An antibody Fv against a YCII-related domain

The binder covered a two-part surface on a YCII-related domain-containing protein from Dermacoccaceae: a helical stretch rich in charged side chains and, beside it, a strand and loop with a more hydrophobic face. All structures and binding effects described here, however plausible, were computed rather than measured.

Target sequence: MAIFTVQYTYTDDDAGRDKLRAEHREYLSGQEGVLLSGPYLDYPAGALIVVRAEDEDALNTVMDADPFYREQLVAERVVREYKPVLGRQSAGFIEE

Starting Fv: VH: EVQLVESGGSVVQPGRALRLSCAASGITFSSNRMYWVRQAPGKGLEWLGVIFTNPNQKYYADSVKGRFTISRDNSKNTLYLQMNSLRIEDTAVYYCAKGIFTVESEYFYIDVWGQGTTVTVSS VL: QSVLTQPRSVSGSPGQSVTISCTGTSSDVSSLDYVSWYQQHPGKAPKFMIYDATKRASGVPDRFSGSKSGNTASLIISGLQAEDEADYYCSSRAGGPHYVFGGGTQLTVL

Modelled complex:
């Protein structure tokens, strides 16, 4: 199992995201591999999502089904393999 | 306790400029998104603009874009509104306000308001 | 460009309930899940009352509640008291970082 950072840059369709936000939150909350998710608080609008998956293909399968991505509300999705090394919460991320 | 106190409101002639200030206390000012809102006599509330915690991110209502500039000095816990080319229709009470981020909705709301400062534009 | 439409005035007697509506007219305000409500007494600053369409801000009495159905949000005030006489505004996001307020509703208590 690997950990990935997923960074969204959203489109300017704020109303579309508002309509789908509850479904998006429900989807991510139901994914055991989603370890952390939150929006950036400045512009451009976006989010950081930290996901455990077997590989990048498995990760992309999970993220492709996110209502925000599925409905084309994400202008750019950047995926990088990530190793949490330091911090009070890092042990929770590195458990298998 | 959060306090926002506006100052600098006065009576000015059309075409003149005026700068309003908003002094903040009881919060970490540099971590708060700040707003200006006005209310003309007998009228409703009109959102004017926002400045983010990054001071370079500023956005304005169309009614004031190009004439008004929002700025902040985080070292002085102070928000500013520079108003240029003032018009009679800019006569209003001007409020500063702060945002609050709600975790459960992942959304910003305007929660704390100052008492307002009055700007009158007349000849 | 978005408009939030409120009735100009509503009235009720002490102890009754009133409802103040807020109707969105564009796609930018069609998601009224994130409406906020403000109370303003004459000569005073607005007070944050309701957010997230239905949630009370800190210190707001439970006789104030919010609801949403379709493109209309509602502020419901039960057990009306004399001090509830005020102007009430709804607000929502309107395109990117922009906000809009409804035109305001004057509540008269008997």
């Amino acid at each position: 199992m690997a950990i990935f950072t997923v960074q969204y840059t959203y489109t300017d369709d704020d109303a579309g995201r508002d309509k789908l936000r509850a479904e998006h939150r429900e989807y991510l909350s139901g994914q055991e591999g989603v370890l952390l998710s939150g929006p950036y608080l400045d512009y451009p609008a976006g989010a950081l999502i930290v996901v455990r998956a077997e590989d990048e293909d498995a990760l992309n399968t999970v993220m492709d089904a996110d209502p925000f991505y599925r409905e084309q509300l994400v202008a750019e999705r950047v995926v990088r393999e990530y190793k949490p090394v330091l911090g009070r919460q890092s042990a929770g991320f590195i458990e298998e | 306790e959060v306090q926002l106190v506006e100052s600098g409101g006065s009576v000015v002639q059309p075409g003149r400029a005026l700068r309003l200030s908003c002094a903040a206390s009881g919060i970490t000012f540099s971590s708060n998104r700040m707003y200006w809102v006005r209310q003309a006599p007998g009228k409703g509330l009109e959102w004017l603009g926002v400045i983010f915690t990054n001071p370079n991110q500023k956005y304005y209502a169309d009614s004031v874009k190009g004439r008004f500039t929002i700025s902040r000095d985080n070292s002085k816990n102070t928000l500013y509104l520079q108003m240029n080319s003032l018009r009679i229709e800019d006569t209003a009470v001007y409020y500063c306000a702060k945002g609050i981020f709600t975790v459960e909705s992942e959304y910003f709301y305007i929660d704390v308001w100052g008492q307002g400062t009055t700007v009158t534009v007349s000849s | 460009q978005s408009v939030l439409t409120q009735p100009r005035s509503v009235s009720g007697s002490p102890g009754q309930s009133v409802t103040i509506s807020c109707t969105g007219t564009s796609s930018d305000v069609s998601s009224l899940d994130y409406v906020s409500w403000y109370q303003q007494h004459p000569g005073k600053a607005p007070k944050f009352m309701i957010y997230d369409a239905t949630k009370r801000a800190s210190g707001v009495p439970d006789r104030f509640s919010g609801s949403k159905s379709g493109n209309t949000a509602s502020l419901i005030i039960s057990g009306l008291q004399a001090e509830d006489e005020a102007d009430y505004y709804c607000s929502s996001r309107a395109g990117g970082p922009h906000y809009v307020f409804g035109g305001g509703t004057q509540l008269t208590v008997l």

Binder residues are marked HC (heavy chain) or LC (light chain) and numbered sequentially along each chain, not by an antibody scheme; unmarked residues belong to the target. The helical part presented Asp14, Ala15, Asp18, Lys19, Arg21 and Arg25, the strand Pro39, and the loop Leu41, Asp42 and Tyr43. Each candidate was made from the working design, the best so far, and compared with it.

Per the model, binding after HC Phe101→Ile and HC Ser105→Val, both in CDR-H3, moved sharply downward from the start. HC Phe101 had rested against Pro39 and Leu41, while HC Ser105 only grazed Arg21. Losing the aromatic ring may have left that hydrophobic patch poorly covered, but no reliable complex emerged to show it.

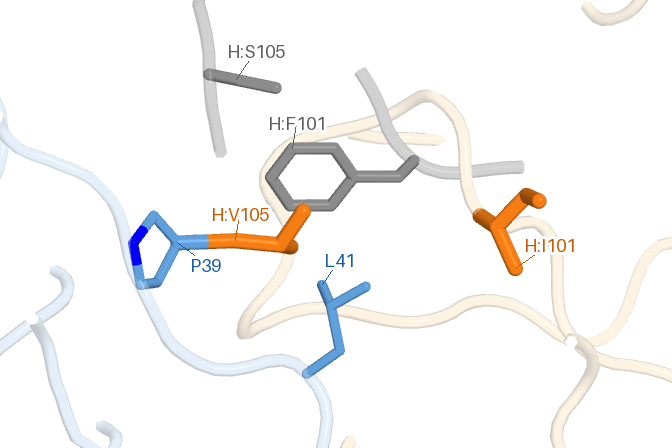
HC Phe101→Ile and HC Ser105→Val are shown by Pro39 and Leu41, with old side chains gray, new ones orange and target residues blue. Dashes in these pictures mark polar contacts in a single prediction; the text counts only contacts that most of the models share.

Here HC Val103→Ile, HC Tyr107→Gln and LC Gly95→Ser raised predicted binding, and this candidate became the working design. HC position 103 went from brushing Arg25 to hydrogen-bonding it through the backbone, while the other two stayed marginal. LC Ser30 gained contact with Asp18, though HC Tyr59 left Tyr43. A subtle resettling of the loops may have helped, but no single swap could be credited.

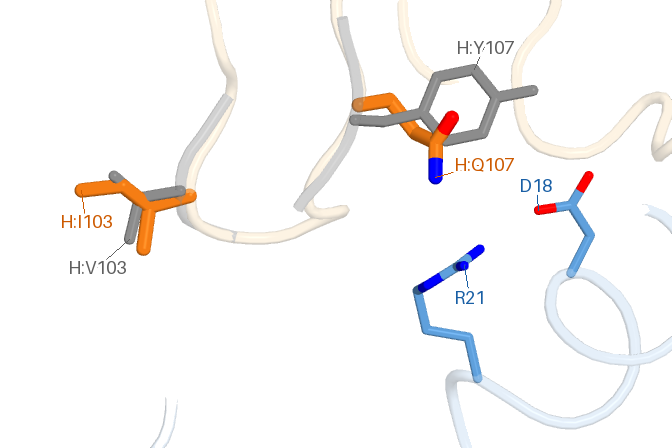
HC Val103→Ile and HC Tyr107→Gln are shown with Asp18 and Arg21.

The computed effect of HC Ile103→Val, HC Gln107→Thr and LC Tyr34→Phe on binding was unfavorable. In CDR-L1, LC Tyr34 had lain against Asp18 and hydrogen-bonded Arg21; phenylalanine, lacking the hydroxyl, kept only the packing. Valine preserved the backbone bond to Arg25, but threonine lost its light touch on the helix. The missing hydroxyl was a plausible contributor.

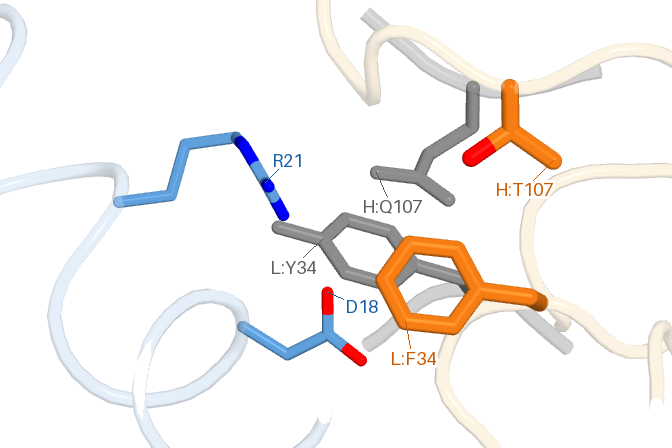
LC Tyr34→Phe and HC Gln107→Thr are shown with Asp18 and Arg21.

The variant with HC Glu106→Lys and LC Gly96→Lys fell far short of the working design in predicted binding, and could not be placed with confidence. HC Glu106 had formed a salt bridge with Arg25 and leaned on Pro39, and the LC Gly96 backbone had bonded to Asp14. A positive charge facing an arginine probably turned attraction into repulsion.

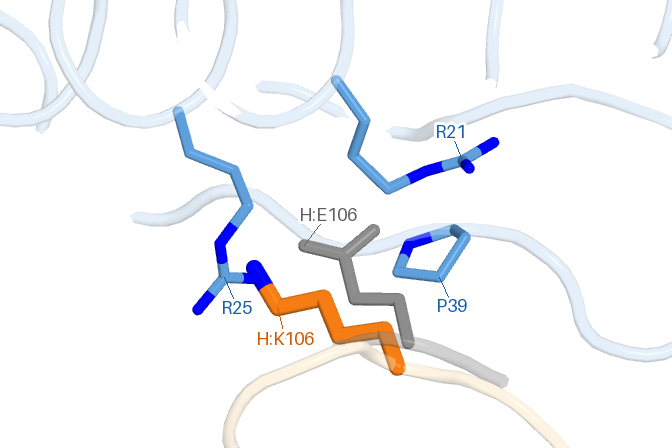
HC Glu106→Lys is shown with Arg21, Arg25 and Pro39, the variant laid onto the earlier pose.

With LC Ser30→Arg, LC Tyr34→Ile and LC Ser95→Arg, modelled binding moved downward. LC position 30 exchanged contact with Asp18 for Ala15, and isoleucine only skimmed Asp18, without the tyrosine's bond to Arg21. Neither new arginine found a salt bridge, and LC Arg95 stayed at the fringe of Asp14. Nearby acids evidently did not guarantee an added charge a partner.

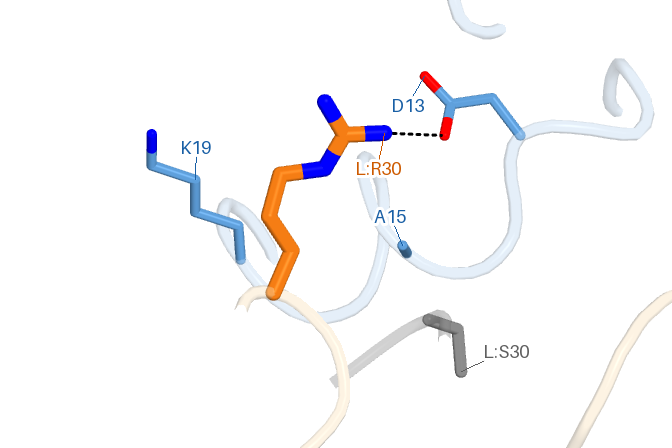
LC Ser30→Arg is shown with Asp13, Ala15 and Lys19, the old binder laid onto the new pose.

Together, HC Arg33→Gln, LC Ser95→Thr and LC Gly96→Val lowered predicted binding. Glutamine retained the arginine's hydrogen bond to the Leu41 backbone. Valine kept the backbone bond to Asp14 and added packing on Asp14 and Tyr43, while threonine drifted off the target and LC Ser30 lost Asp18. The contacts did not clearly explain the decline.

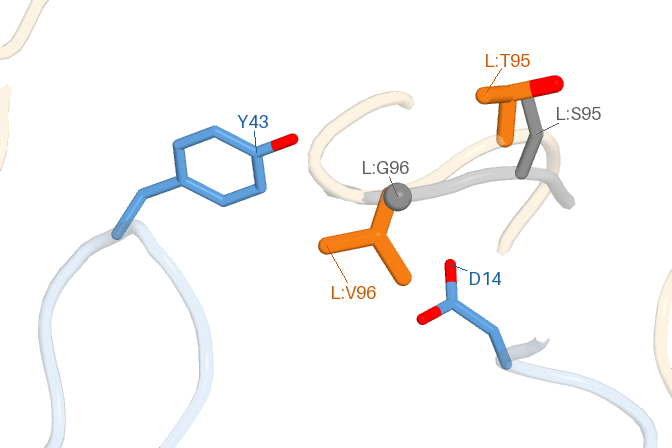
LC Gly96→Val and LC Ser95→Thr are shown with Asp14 and Tyr43.

For HC Ser31→Leu, HC Phe52→Val, HC Glu104→Gln and LC Ala57→Pro, the predicted effect was favorable, and all were carried forward. In CDR-H2, the smaller valine gave up Asp42 but stayed on Tyr43, which now also hydrogen-bonded HC Arg33 and packed against HC Tyr59. Trimming the ring may have let these neighbors close in. HC Gln104 kept the backbone bond to Arg25, although HC Ile103 lost its own; the leucine and proline made no lasting contact.

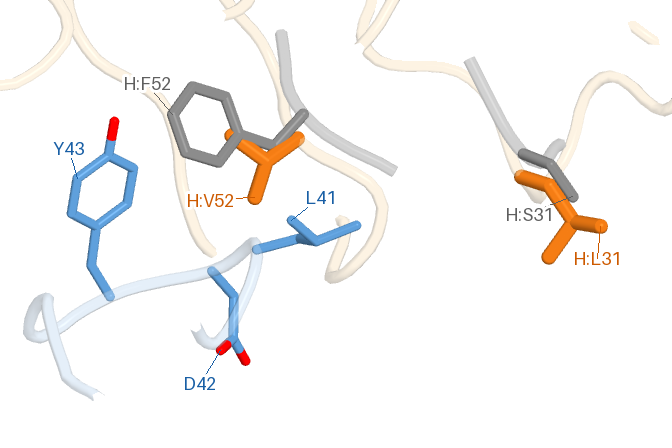
HC Phe52→Val and HC Ser31→Leu are shown with Leu41, Asp42 and Tyr43.

The candidate carrying HC Phe101→Tyr, HC Ile103→Met, LC Ser30→Gly and LC Arg93→Leu greatly underperformed the working design in computed binding. Tyrosine still covered Leu41, and methionine gained a backbone bond to Arg25. The light chain, however, lost the LC Arg93 salt bridge to Asp18, the LC Ser30 packing on Asp18 and Lys19, and its hydrogen bonds to Arg21 and Asp14. That loosened hold probably outweighed removing a positive charge from beside Arg21.

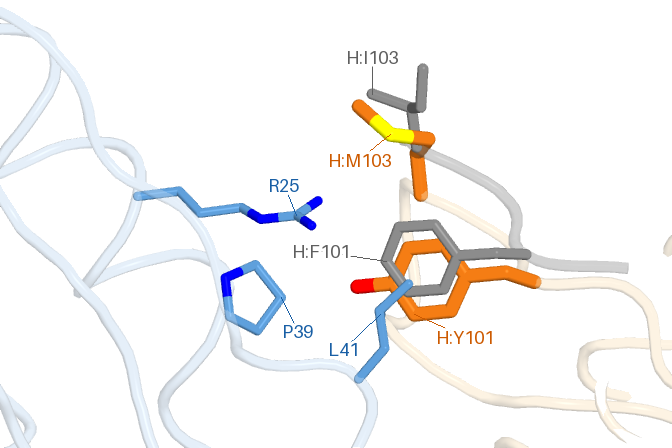
HC Phe101→Tyr and HC Ile103→Met are shown with Arg25, Pro39 and Leu41.

After HC Ser105→His, HC Glu106→Arg, LC Tyr34→Pro and LC Arg93→Lys, modelled binding moved steeply downward, leaving no trustworthy pose. The old residues had supplied salt bridges to Arg25 and Asp18 and a hydrogen bond to Arg21. As with lysine earlier, a cation at HC position 106 probably repelled Arg25, though proline could also have distorted CDR-L1.

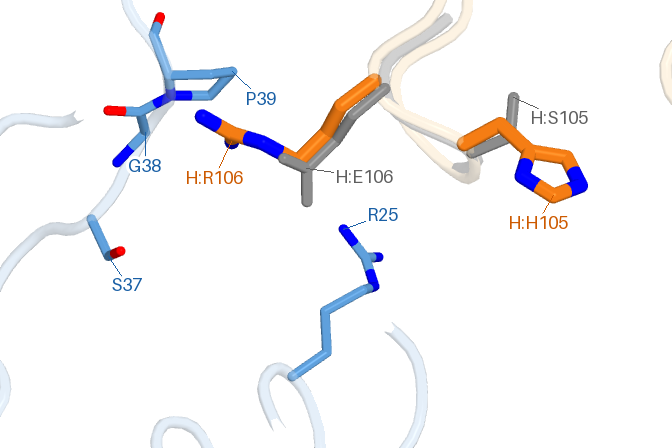
HC Glu106→Arg and HC Ser105→His are shown with Arg25, Ser37, Gly38 and Pro39, the variant laid onto the earlier pose.

Here HC Thr53→Pro and HC Tyr59→Phe raised computed binding, giving a new working design. Phenylalanine packed on Tyr43 as tyrosine had, suggesting that the ring sufficed without its hydroxyl. HC position 53 stayed off the target. Proline might have stiffened CDR-H2, but the unchanged contacts left the gain unexplained.

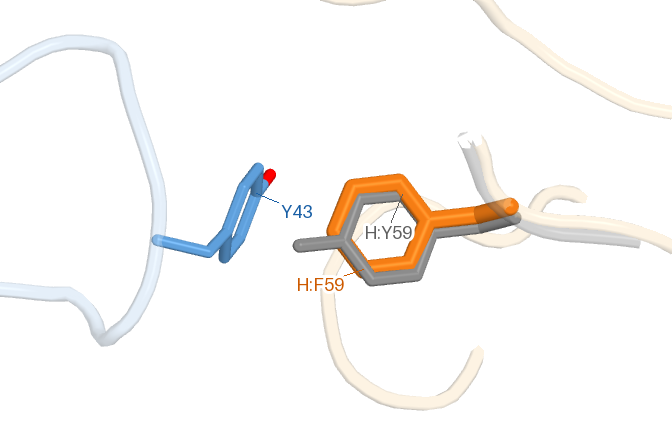
HC Tyr59→Phe is shown with Tyr43.

The predicted effect of HC Phe108→Leu, LC Ser31→Thr and LC Gly96→Leu was strongly unfavorable. HC Phe108 had packed on Leu41, which its shorter replacement no longer reached. LC Thr31 merely brushed Asp18 and Lys19, and LC Ser30 lost Asp18. LC Leu96 kept the backbone bond and added packing on Asp14 and Tyr43, apparently without making up for the lost ring.

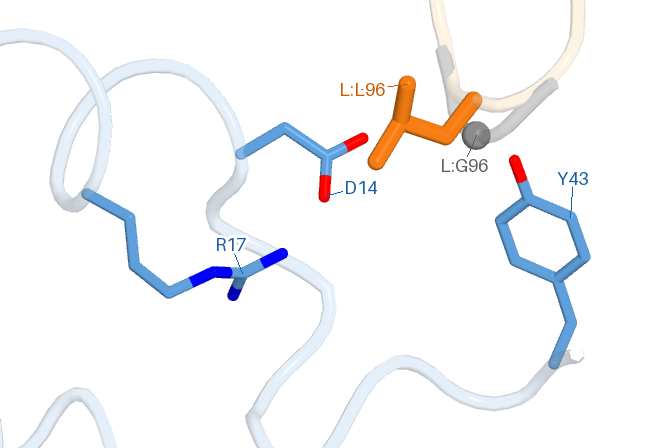
LC Gly96→Leu is shown with Asp14, Arg17 and Tyr43.

The variant bearing HC Phe59→Asp and LC Asp28→Ser trailed the working design by far in predicted binding. Aspartate abandoned the packing on Tyr43, whereas the light-chain swap cost only a glancing contact with Ala15. HC Ile103 regained its bond to Arg25. The likelier cause was the exchange of an aromatic partner for a small, charged group that prefers water.

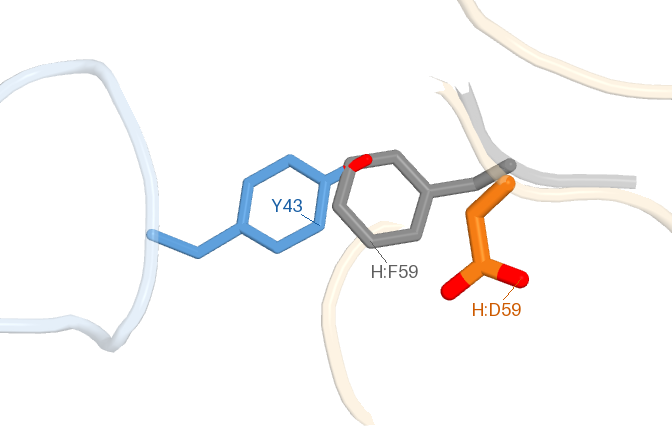
HC Phe59→Asp is shown with Tyr43.

Per the model, binding after HC Ile103→Val, HC Gln104→Glu and LC Tyr99→Gln moved downward. The swapped positions behaved as before: glutamate bonded Arg25 through its backbone, forming no salt bridge, valine grazed it, and LC position 99 stayed clear. Elsewhere, HC Arg33 lost its bond to Tyr43 and LC Ser30 left Asp18 and Lys19, so the effect may have been indirect.

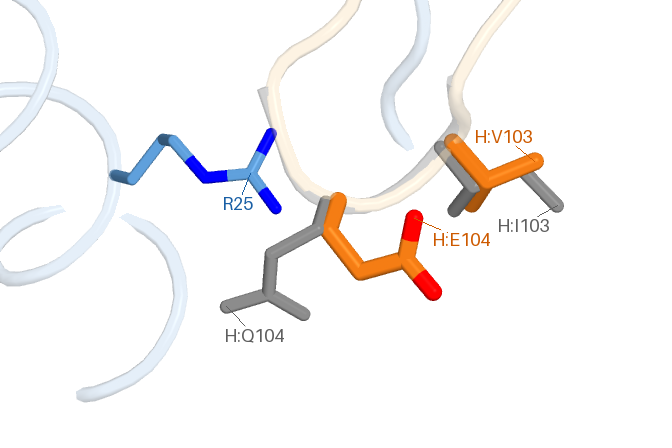
HC Gln104→Glu and HC Ile103→Val are shown with Arg25.

In combination, HC Leu31→Ser, HC Gln104→Glu and LC Gly96→Phe lowered predicted binding greatly. HC position 31 remained off the target, the backbone bonds to Arg25 and Asp14 survived, and the new ring even packed on Tyr43. The contacts did not account for so large a fall. One possibility was that CDR-L3 needed the backbone freedom peculiar to glycine.

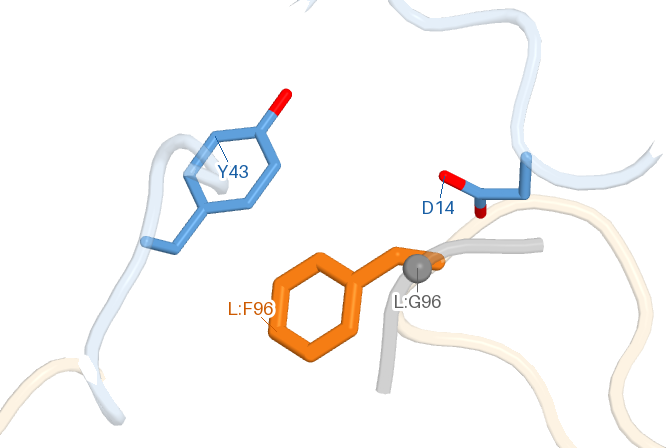
LC Gly96→Phe is shown with Asp14 and Tyr43.

The modelled effect of HC Phe108→Glu and LC Ser95→Asn was unfavorable. Glutamate, a poor match for a hydrocarbon side chain, lost the packing on Leu41, and asparagine stayed marginal at Asp14. LC Arg93 gained a salt bridge to Asp14 and LC Ser30 a bond to the Ala15 backbone, while LC Tyr34 lost its bond to Arg21. The new polar links may have softened the loss of the ring.

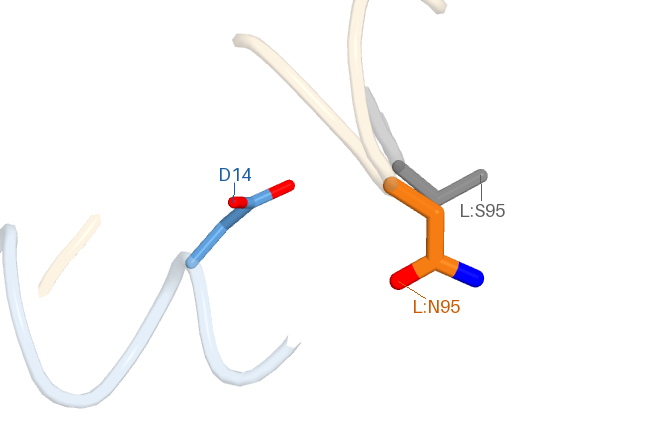
LC Ser95→Asn is shown with Asp14.

The candidate with HC Arg33→Lys, HC Asn54→Ser and LC Gly96→Ala underperformed the working design in computed binding. Lysine preserved the hydrogen bonds to the Leu41 backbone and Tyr43 but no longer packed on the ring, perhaps for want of arginine's flat guanidinium group. HC position 54 still only grazed Asp42. Alanine kept the Asp14 bond and reached Tyr43, though it too took away glycine's flexibility.

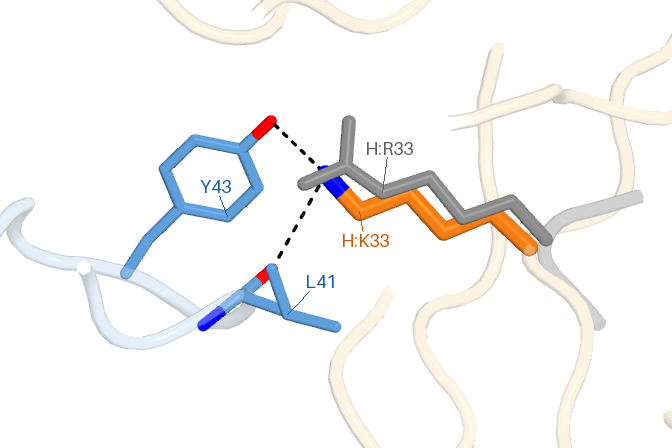
HC Arg33→Lys is shown with Leu41 and Tyr43.

Following LC Tyr34→Asp and LC Ser95→Gly, predicted binding moved downward. Aspartate surrendered both the packing on Asp18 and the bond to Arg21, and set a negative charge beside Asp18, where repulsion was likely. Glycine remained peripheral to Asp14, and CDR-H3 rearranged its contacts with Arg21 and Arg25.

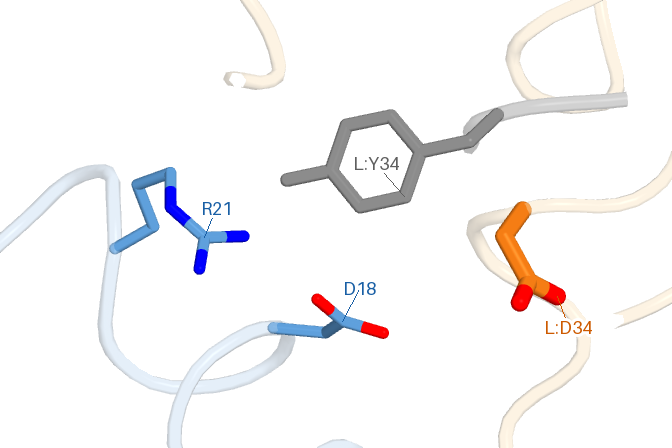
LC Tyr34→Asp is shown with Asp18 and Arg21.

Here HC Arg33→Phe and HC Pro55→Lys lowered modelled binding. Phenylalanine, with no side-chain donor, lost the bonds to Leu41 and Tyr43 as well as the packing on Tyr43. Lysine turned a faint contact with Asp42 into a salt bridge, and HC Asn54 also bonded Asp42. These gains seemed not to offset the missing arginine and weakened light-chain contacts with Asp18 and Arg21.

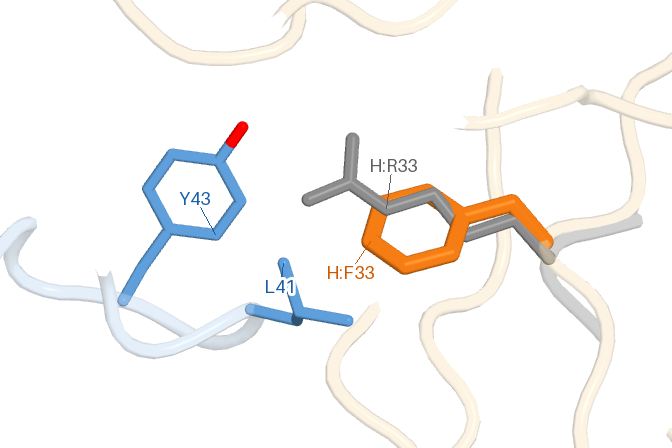
HC Arg33→Phe is shown with Leu41 and Tyr43.

The best design overall was the one completed by HC Thr53→Pro and HC Tyr59→Phe. It also carried HC Ser31→Leu, HC Phe52→Val, HC Val103→Ile, HC Glu104→Gln, HC Tyr107→Gln, LC Ala57→Pro and LC Gly95→Ser. Its interface was confidently modelled, and its predicted binding far exceeded that of the start.

Final Fv: VH: EVQLVESGGSVVQPGRALRLSCAASGITFSLNRMYWVRQAPGKGLEWLGVIVPNPNQKFYADSVKGRFTISRDNSKNTLYLQMNSLRIEDTAVYYCAKGIFTIQSEQFYIDVWGQGTTVTVSS VL: QSVLTQPRSVSGSPGQSVTISCTGTSSDVSSLDYVSWYQQHPGKAPKFMIYDATKRPSGVPDRFSGSKSGNTASLIISGLQAEDEADYYCSSRASGPHYVFGGGTQLTVL

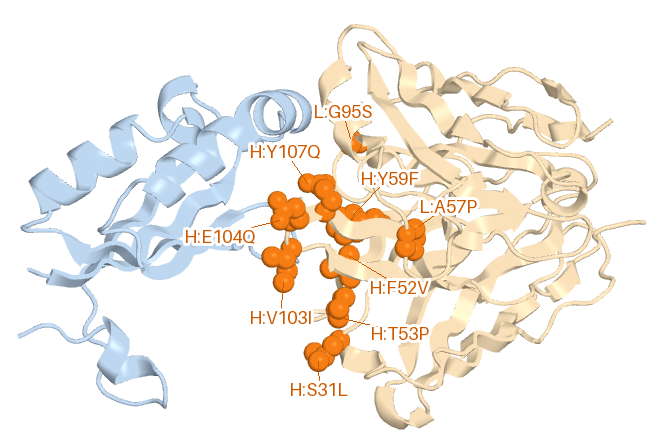
The whole final complex is shown with the target pale blue, the binder pale orange and side chains that differ from the start as orange spheres.

Because swaps always came in groups, the preferences at individual positions remained inferences. On the target loop, the predictions favored enclosing Tyr43 with an aromatic ring at HC 59 and a compact valine at HC 52, supported by HC Gln57 and LC Pro97. They favored phenylalanines at HC 101 and HC 108 over Leu41, and arginine at HC 33 to hydrogen-bond both loop residues.

On the helix, they favored complementary charges, with HC Glu106 facing Arg25 and LC Arg93 facing Asp18. LC Tyr34 offered a ring for Asp18 and a hydroxyl for Arg21, and LC Ser30 fitted against Asp18 and Lys19. Backbone bonds came from HC 104 to Arg25, with glutamine preferred, and from LC 96 to Asp14, with glycine preferred. The predictions disfavored a cation at HC 106, an acid at LC 34 or HC 59, loss of the rings over Leu41, and any side chain tried at LC 96, even when it added contacts.